# Minibinder variants against a Bradyrhizobium lipocalin-like protein

The target is a lipocalin-like domain-containing protein from Bradyrhizobium.

Target sequence: MAFPVNADPAVAEEAGQWFGRAVLVTLSNKSVKLENRADHTVSVTEYDGAVFNADGKPFLDKARYQVVDLTDAGTSSGGYKTFTEADGSKVFAKYVLKDAKLPELRGTFEFIGGTGKYAGITGRGDYHVVLISDTALWDELRGEYKIPGTVGRSRPDPAR

Starting binder: MTYDEILETFKEIADSHKKKGPLVDESFEEIKNFLIKYANDLNEPELIDFIMDAFYYFSKLYGKNDKYILKFFFVLVEVYESYQ

In silico complex, binder last:
């Protein structure tokens, strides 16, 4: 008697290079002015966006892209990027601003986790933002990623 | 149409709408239908460059109108998702 087992397919480690191009719009900005020095603001800015890979590769192509920026003017700037693919899988990154020659902003990012098909993802890269207006910006992302493999795993349960 | 011809026609359409006053849903549908129609004249790298240029132009044209820029952003996403 055949007894088919619903064995999960073997999933090999995946690694690659990524070149993403994105457009983003500001959803909200909240700033608080501090009195300890001139022009000292602390702000949180939310962006919504989408990624359009320039290299035709599937990694995060057409992903929705949300950013939360945390800026302490004159001290530090950075934040978090969230990419969401159509199947609901997510990749999370932390970024840090390294150079601001307005309207251009450049920095680094590191993948800090993922969900679904991106569970266990690592990687890092550089980003280049161009501010177009008060509301709109470009973002170009270049980096590398690695997704751990699985072998002989039981079929995963749906996420809750 | 060539890349440059499509982009210049898009700019003319956007400028015309700007002169007419506030954008309405029909304005965004007209722009979307134009872009979907002519996106097939571009290969995929050209379409991505075009999306960036069109977003840049529209965002400069409507700079302080977050609602319009957000609606146009979704138009571009739909154009790219429909490309084949």
């Amino acid at each position: 008697m055949a007894f088919p087992v619903n064995a999960d397919p073997a999933v090999a480690e995946e690694a690659g290079q990524w070149f993403g191009r994105a457009v983003l719009v500001t959803l909200s900005n909240k700033s608080v002015k501090l009195e300890n020095r001139a022009d000292h603001t602390v702000s949180v800015t939310e962006y919504d966006g989408a990624v359009f890979n320039a290299d035709g590769k599937p990694f995060l192509d057409k992903a929705r892209y949300q950013v939360v920026d945390l800026t302490d003017a004159g001290t530090s700037s950075g934040g978090y990027k969230t990419f969401t693919e159509a199947d609901g899988s997510k990749v999370f990154a932390k970024y840090v601003l390294k150079d601001a020659k307005l309207p251009e902003l450049r920095g680094t990012f590191e993948f800090i986790g993922g969900t679904g098909k991106y569970a266990g993802i690592t990687g890092r890269g550089d980003y280049h933002v161009v501010l177009i207006s008060d509301t709109a910006l470009w973002d170009e992302l270049r980096g590398e990623y690695k997704i751990p493999g699985t072998v002989g795993r039981s079929r995963p349960d749906p996420a809750r | 149409m060539t890349y440059d011809e499509i982009l210049e026609t898009f700019k003319e359409i956007a400028d015309s709408h700007k002169k007419k006053g506030p954008l309405v849903d029909e304005s965004f549908e007209e722009i979307k239908n134009f872009l979907i129609k002519y996106a097939n004249d571009l290969n995929e790298p050209e379409l991505i460059d075009f999306i960036m240029d069109a977003f840049y132009y529209f965002s400069k044209l409507y700079g302080k109108n977050d609602k319009y820029i957000l609606k146009f952003f979704f138009v571009l996403v739909e154009v790219y998702e429909s490309y084949q």

All structures and binding outcomes here are computed predictions, not measurements.

## 1. Phenylalanine 55 to aspartate

The starting binder serves as the working design. It has no reliably modelled position on the target, so the contacts of its Phe55, in helix 3, are unknown. As a variant of the working design, the aspartate mutant is predicted to be a weaker binder, and it is dropped. Its placement is also uncertain, though a charge may be unwelcome in place of a hydrophobic ring.

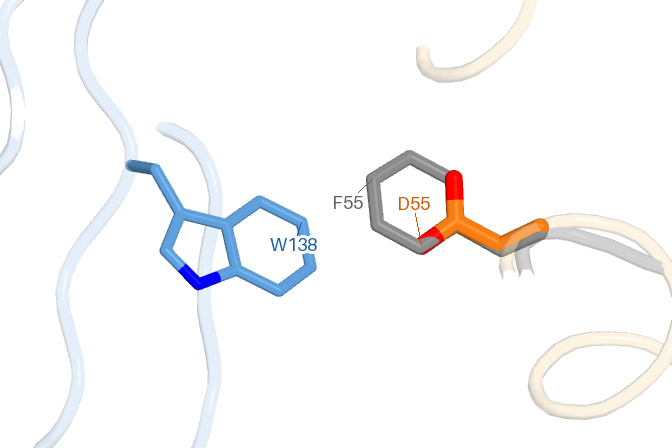
Phenylalanine 55 (gray) to aspartate (orange), with target Trp138 (blue) and the old binder superimposed on the new pose. Dashes in these pictures mark polar contacts in a single prediction; the text goes by what most predictions agree on, which may be fewer bonds.

## 2. Phenylalanine 55 to leucine

This swap replaces the same binder ring with a smaller side chain that is still hydrophobic. Basically, leucine pushes predicted binding downward. No dependable pose emerges, but hydrophobic character alone seems insufficient here.

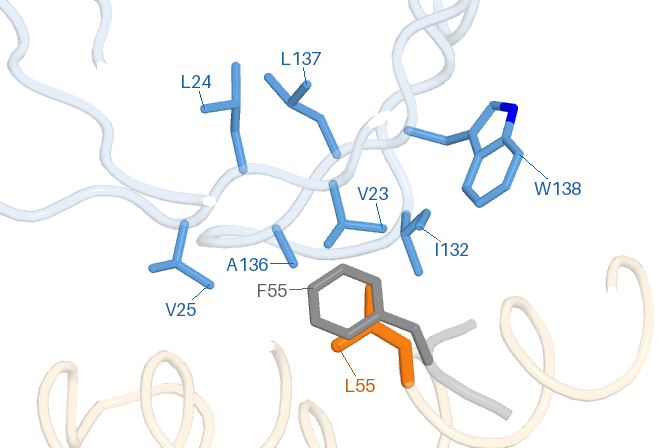
Phenylalanine 55 to leucine, with target residues including Val23, Val25, Ile132 and Trp138.

## 3. Phenylalanine 55 to isoleucine

Binder Phe55 now gives way to a side chain that branches close to the backbone. With this swap, modelled binding goes down, so Phe55 stays. There are no trustworthy contacts to compare, though the three replacements together suggest a preference for a large aromatic ring.

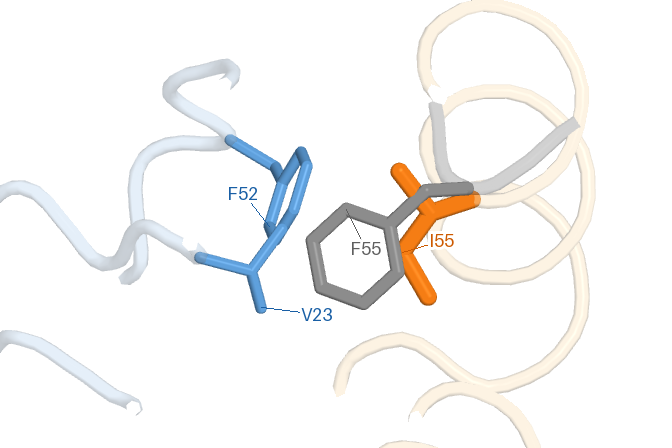
Phenylalanine 55 to isoleucine, with target Val23 and Phe52 and the old binder superimposed on the new pose.

## 4. Tyrosine 56 to methionine

Binder Tyr56, next along helix 3 and also without known partners, trades its ring for a flexible chain. The methionine mutant looks like a step backward in the prediction and is set aside. Its position on the target is too uncertain to show why.

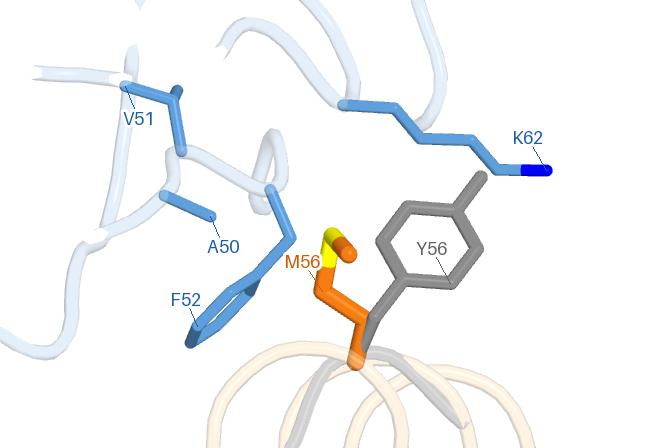
Tyrosine 56 to methionine, with target Ala50, Val51, Phe52 and Lys62 and the old binder superimposed on the new pose.

## 5. Glutamate 44 to histidine

Binder Glu44, in helix 3, has no established contacts either. The swap exchanges its negative charge for a small, mostly neutral ring. The prediction marks it as strongly affinity-enhancing, and it becomes the working design.

The binder now has a defined pose, with His44 resting against Gly56 in a target loop. Target Asp55 is next door, so removing charge repulsion may help, as may fitting a compact ring against the exposed glycine backbone.

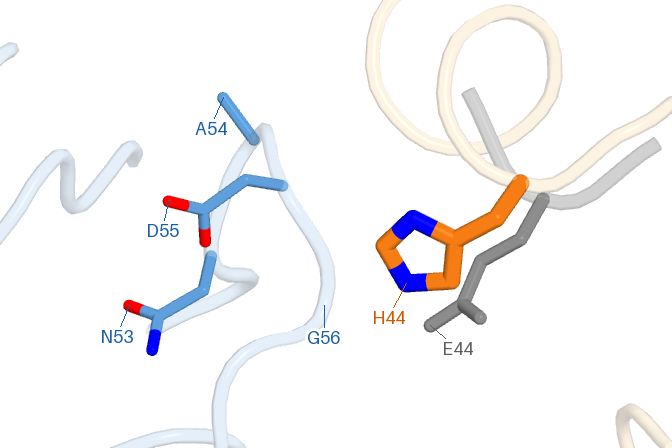
Glutamate 44 to histidine, with target Asn53, Ala54, Asp55 and Gly56.

## 6. Tyrosine 80 to phenylalanine

Binder Tyr80, in helix 4, lies against target Phe52, Asp61 and Lys62 and hydrogen-bonds to Asp61. The swap removes only its hydroxyl. Predicted binding afterward is worse than that of the working design, which keeps tyrosine.

The ring still meets Phe52 and Lys62 but loses Asp61, and binder Ile69 leaves target Val25. The missing hydrogen bond is the likeliest cause.

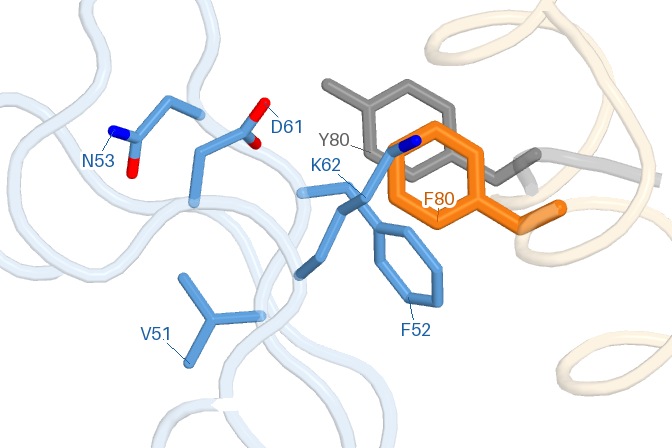
Tyrosine 80 to phenylalanine, with target residues including Phe52, Asp61 and Lys62.

## 7. Aspartate 53 to proline

Binder Asp53 sits within helix 3 and only grazes target Trp138. As a variant of the working design, the proline mutant is a far weaker binder in the model, and it is discarded.

Pro53 makes no lasting contact, while binder Met52 loses target Ala22 and binder Ser59 loses target Ile132. Proline lacks the backbone hydrogen-bond donor a helix needs, so it probably distorts this binding helix.

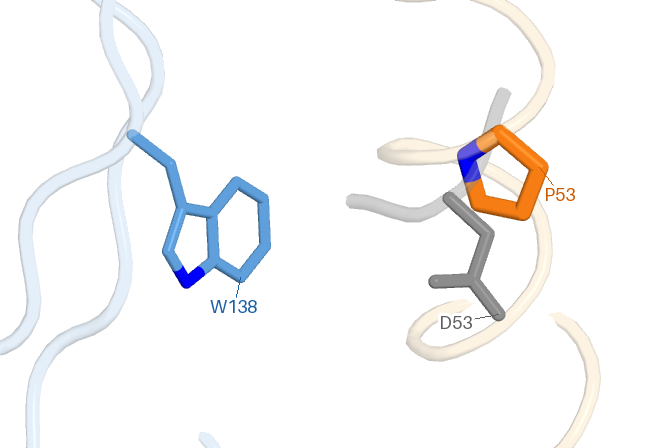
Aspartate 53 to proline, with target Trp138.

## 8. Histidine 44 to tyrosine

Binder His44, which touches target Gly56, is exchanged for a larger ring bearing a hydroxyl. The swap pushes predicted binding sharply downward, and histidine stays.

Tyr44 keeps the Gly56 contact and adds a hydrogen bond to the backbone of target Asn53, so the contacts do not explain the loss. The longer side chain may fit this loop less comfortably.

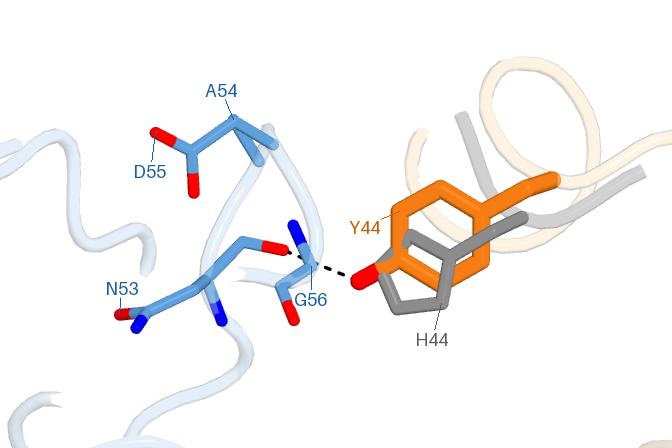
Histidine 44 to tyrosine, with target Asn53, Ala54, Asp55 and Gly56.

## 9. Phenylalanine 74 to tryptophan

Binder Phe74, in helix 4, just brushes target Asp48 and Arg64. With the larger ring, computed binding stays put, and the swap is not kept. Trp74 makes only a glancing contact with Asp48, suggesting that extra bulk finds little to engage here.

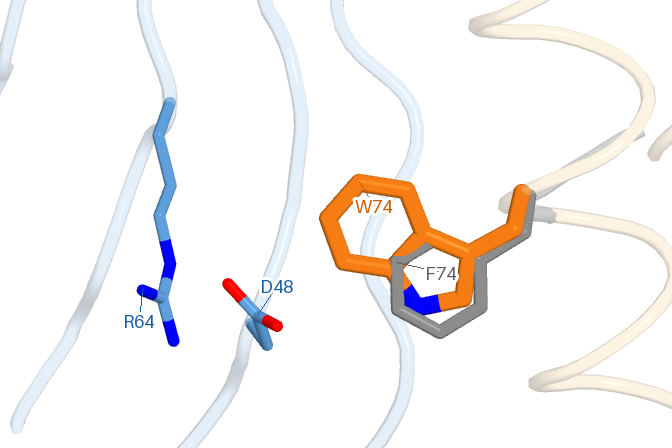
Phenylalanine 74 to tryptophan, with target Asp48 and Arg64.

## 10. Aspartate 49 to glutamate

Binder Asp49, in helix 3, forms a salt bridge with target Arg21, and the swap lengthens it by one carbon. Honestly, the glutamate mutant looks like a wash in the prediction, so Asp49 remains. Glu49 makes the same bridge, probably because the flexible arginine accommodates either length.

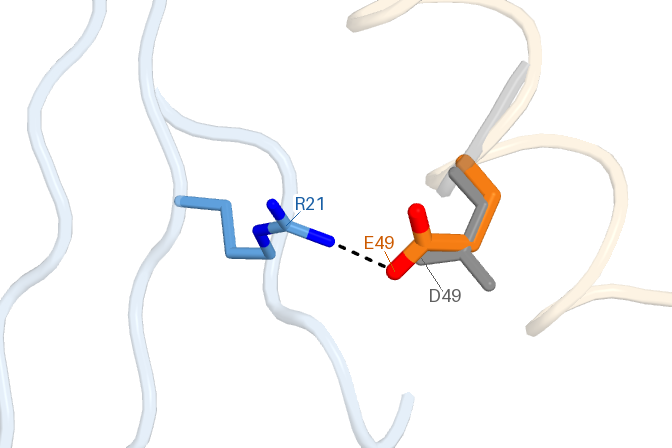
Aspartate 49 to glutamate, with target Arg21.

## 11. Lysine 60 to aspartate

Binder Lys60, in helix 3, lies along target Ile132 and hydrogen-bonds to its backbone. The swap shortens the side chain and reverses its charge. It is predicted to be strongly affinity-reducing and is dropped.

Asp60 scarcely reaches Ile132, and the hydrogen bond is gone. Lysine's length and charge probably both suit this target loop, which also carries Asp134.

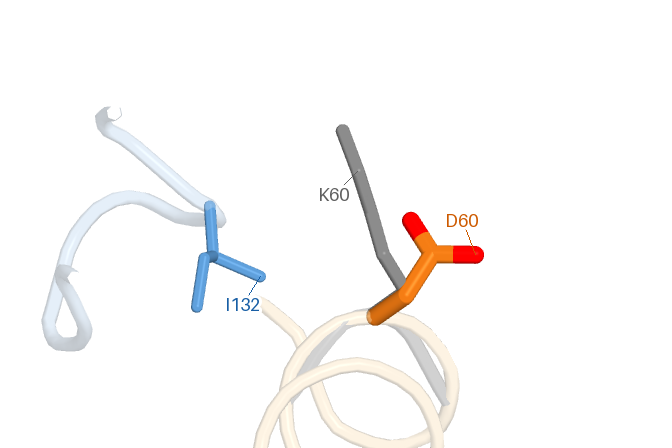
Lysine 60 to aspartate, with target Ile132.

## 12. Isoleucine 69 to phenylalanine

Binder Ile69, in helix 4, touches target Val25 and Thr135. Modelled binding after the swap is far worse than that of the working design, so isoleucine stays.

Phe69 keeps both partners and adds target Ala136. Binder Met52, Gly63 and Phe74 gain contacts with target Val23, Thr135 and Arg64, respectively, but binder Ser59 and Lys60 let go of target Ile132. The bulky ring may wedge the binder into a poorer fit despite the added contacts.

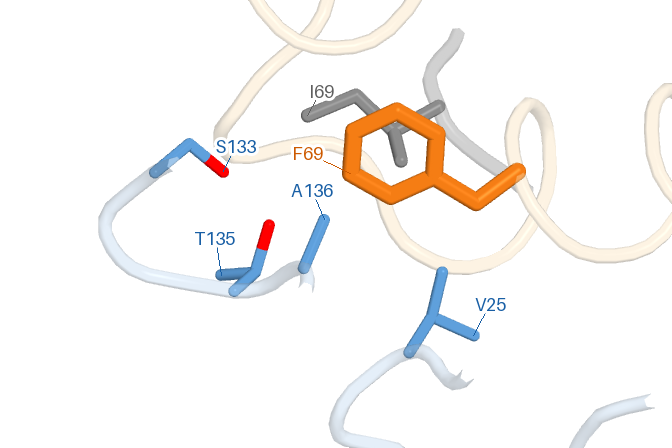
Isoleucine 69 to phenylalanine, with target Val25, Ser133, Thr135 and Ala136.

## 13. Methionine 52 to isoleucine

Binder Met52, in helix 3, contacts target Arg21, Ala22 and Trp138, and its backbone hydrogen-bonds to Trp138. As a variant of the working design, the isoleucine mutant is predicted to be about as effective a binder. Met52 is retained.

Ile52 keeps only the packing against Trp138. Binder Tyr56 loses target Trp138, and binder Ile69 and Leu70 lose target Val25, while the backbone of binder Gly63 gains a hydrogen bond to target Thr135. These contacts do not readily explain the even result.

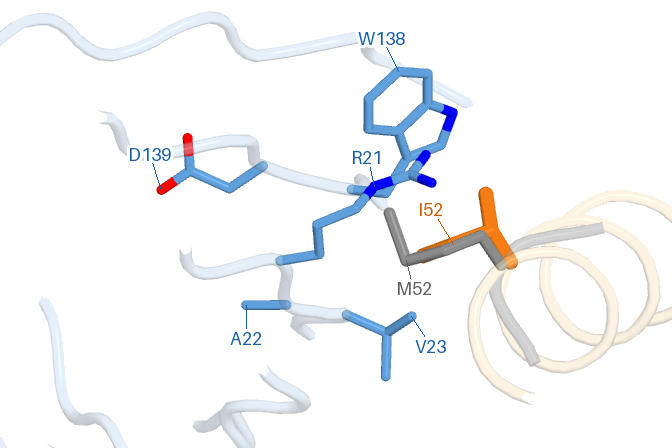
Methionine 52 to isoleucine, with target residues including Arg21, Ala22, Val23 and Trp138.

## 14. Leucine 70 to isoleucine

Binder Leu70, in helix 4, rests on target Val25. The swap moves its branch point and pushes predicted binding basically nowhere, so leucine stays. Ile70 still meets Val25, although binder Ile69 no longer does. Either hydrophobic shape seems adequate against this strand.

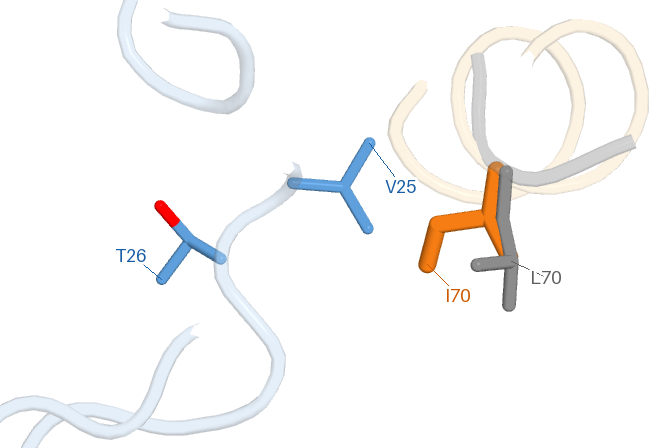
Leucine 70 to isoleucine, with target Val25 and Thr26.

## 15. Tyrosine 56 to phenylalanine

In the working design, binder Tyr56 sits against target Ile132 and Trp138. Without its hydroxyl, expected binding stays put, and the swap is not carried forward. Phe56 keeps both contacts. Given the earlier methionine result, the ring appears to be what matters.

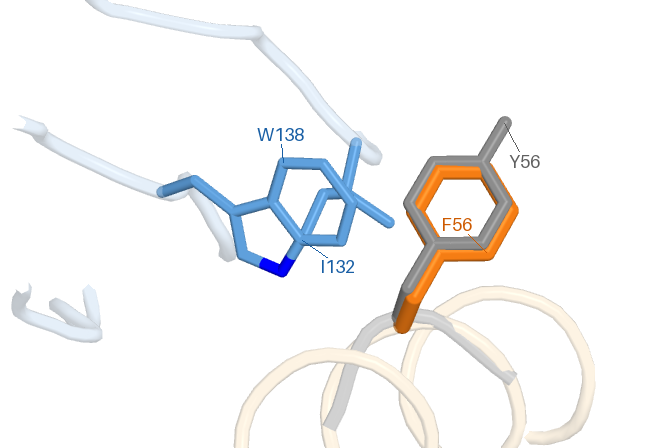
Tyrosine 56 to phenylalanine, with target Ile132 and Trp138.

## 16. Aspartate 66 to serine

Binder Asp66, early in helix 4, touches and hydrogen-bonds to target Thr135. The serine mutant looks like an improvement in the model and becomes the working design.

Ser66 still touches Thr135 without that bond, and the backbone of binder Gly63 now bonds to Thr135 instead. Binder Ser59 loses target Ile132. A small neutral residue may sit more easily near the target's Asp134 loop. The Gly63 bond alone is a doubtful explanation, since it also appears in designs 12 and 13.

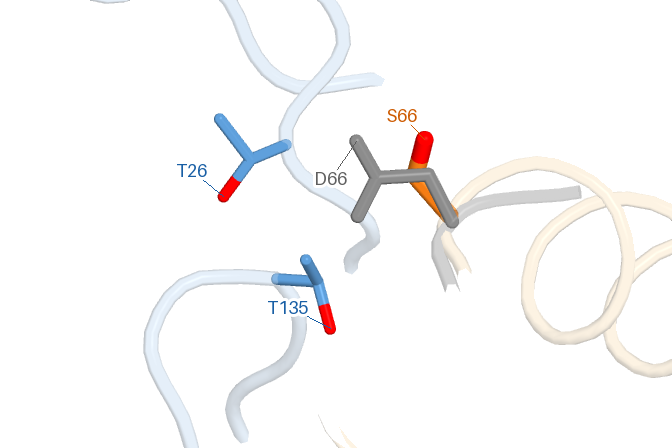
Aspartate 66 to serine, with target Thr26 and Thr135.

## 17. Isoleucine 48 to leucine

Binder Ile48, in helix 3, nestles against target Arg21 and Phe52. The swap changes its shape but not its size. It is computed to be strongly affinity-reducing, so Ile48 stays.

Leu48 keeps Phe52 but trades Arg21 for target Ala54. Binder Met52 also loses target Arg21, Ala22 and its backbone bond to Trp138. Those Met52 contacts are dispensable in design 13, so the fit of isoleucine itself may matter more.

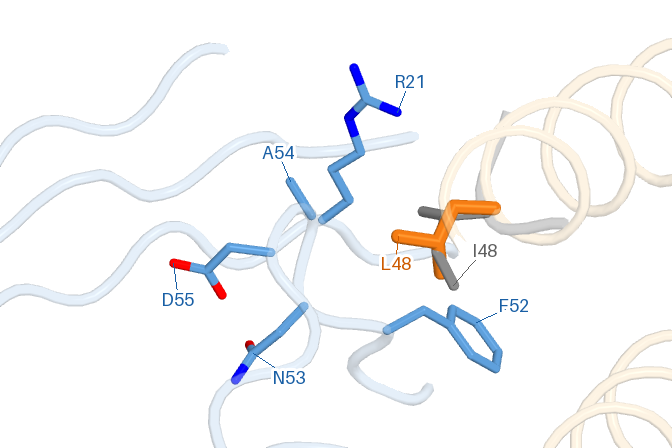
Isoleucine 48 to leucine, with target residues including Arg21, Phe52 and Ala54.

## 18. Phenylalanine 73 to isoleucine

Binder Phe73, in helix 4, spans target strand residues Val23, Val25, Asp48, Gly49 and Ala50. Predicted binding after the swap is far better than that of the working design, and the swap is kept.

Ile73 touches only Val23, Val25 and Gly49. Binder His44 gains target Asp55, and binder Met52 gains target Phe52. Binder Lys60 moves from target Ile132 to Ser133, giving up its hydrogen bond, and binder Phe55 loses target Val25. The smaller side chain probably lets the helices settle better against the sheet.

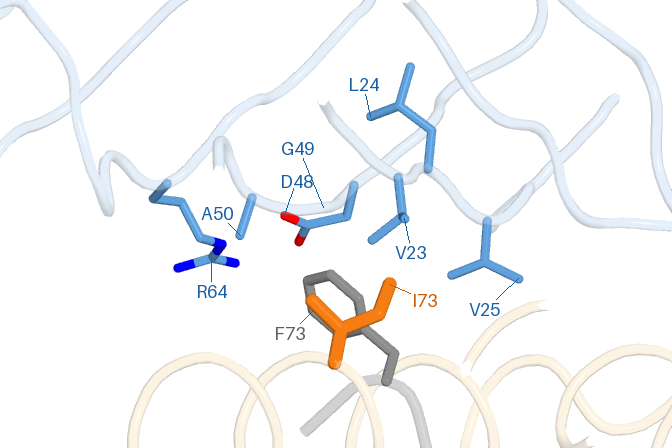
Phenylalanine 73 to isoleucine, with target residues including Val23, Val25, Asp48, Gly49 and Ala50.

## The resulting binder

Design 18 is the best overall. It combines glutamate 44 to histidine, aspartate 66 to serine and phenylalanine 73 to isoleucine. It is predicted to bind far better than the starting binder, and its interface is modelled with confidence.

Final sequence: MTYDEILETFKEIADSHKKKGPLVDESFEEIKNFLIKYANDLNHPELIDFIMDAFYYFSKLYGKNSKYILKFIFVLVEVYESYQ

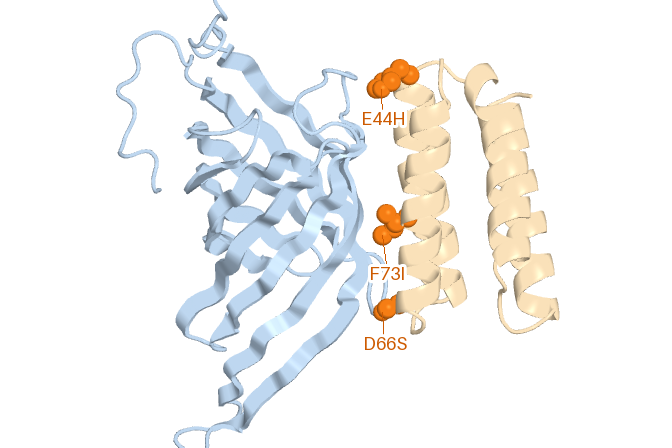
The whole final complex, with the target pale blue, the binder pale orange and the side chains that differ from the start as orange spheres.

## What the target wants

The predictions favor a closely fitted hydrophobic face on binder helices 3 and 4. Binder Ile48, Ile51, Met52, Leu76, Val77 and Tyr80 gather around target Phe52, while binder Ile69, Leu70 and Ile73 cover target Val25. Isoleucine is preferred at 48, 69 and 73, and tolerated at 52 and 70. Aromatic rings are favored at binder 55, against target Val23, Ile132 and Ala136, and at binder 56, against target Ile132 and Trp138.

Around that face, the models favor histidine at binder 44 beside target Asp55 and Gly56, lysine at binder 60 near target Ser133, and tyrosine at binder 80 for its bond to target Asp61. Serine suits binder 66, where it hydrogen-bonds to the backbone of target Thr26 in the final model. Either acidic residue at binder 49 pairs with target Arg21.

The predictions argue against negative charge at binder 44, 55, 60 and 66, large rings at 44, 69 and 73, and proline within helix 3. On this target, added contacts alone are a poor guide to predicted affinity.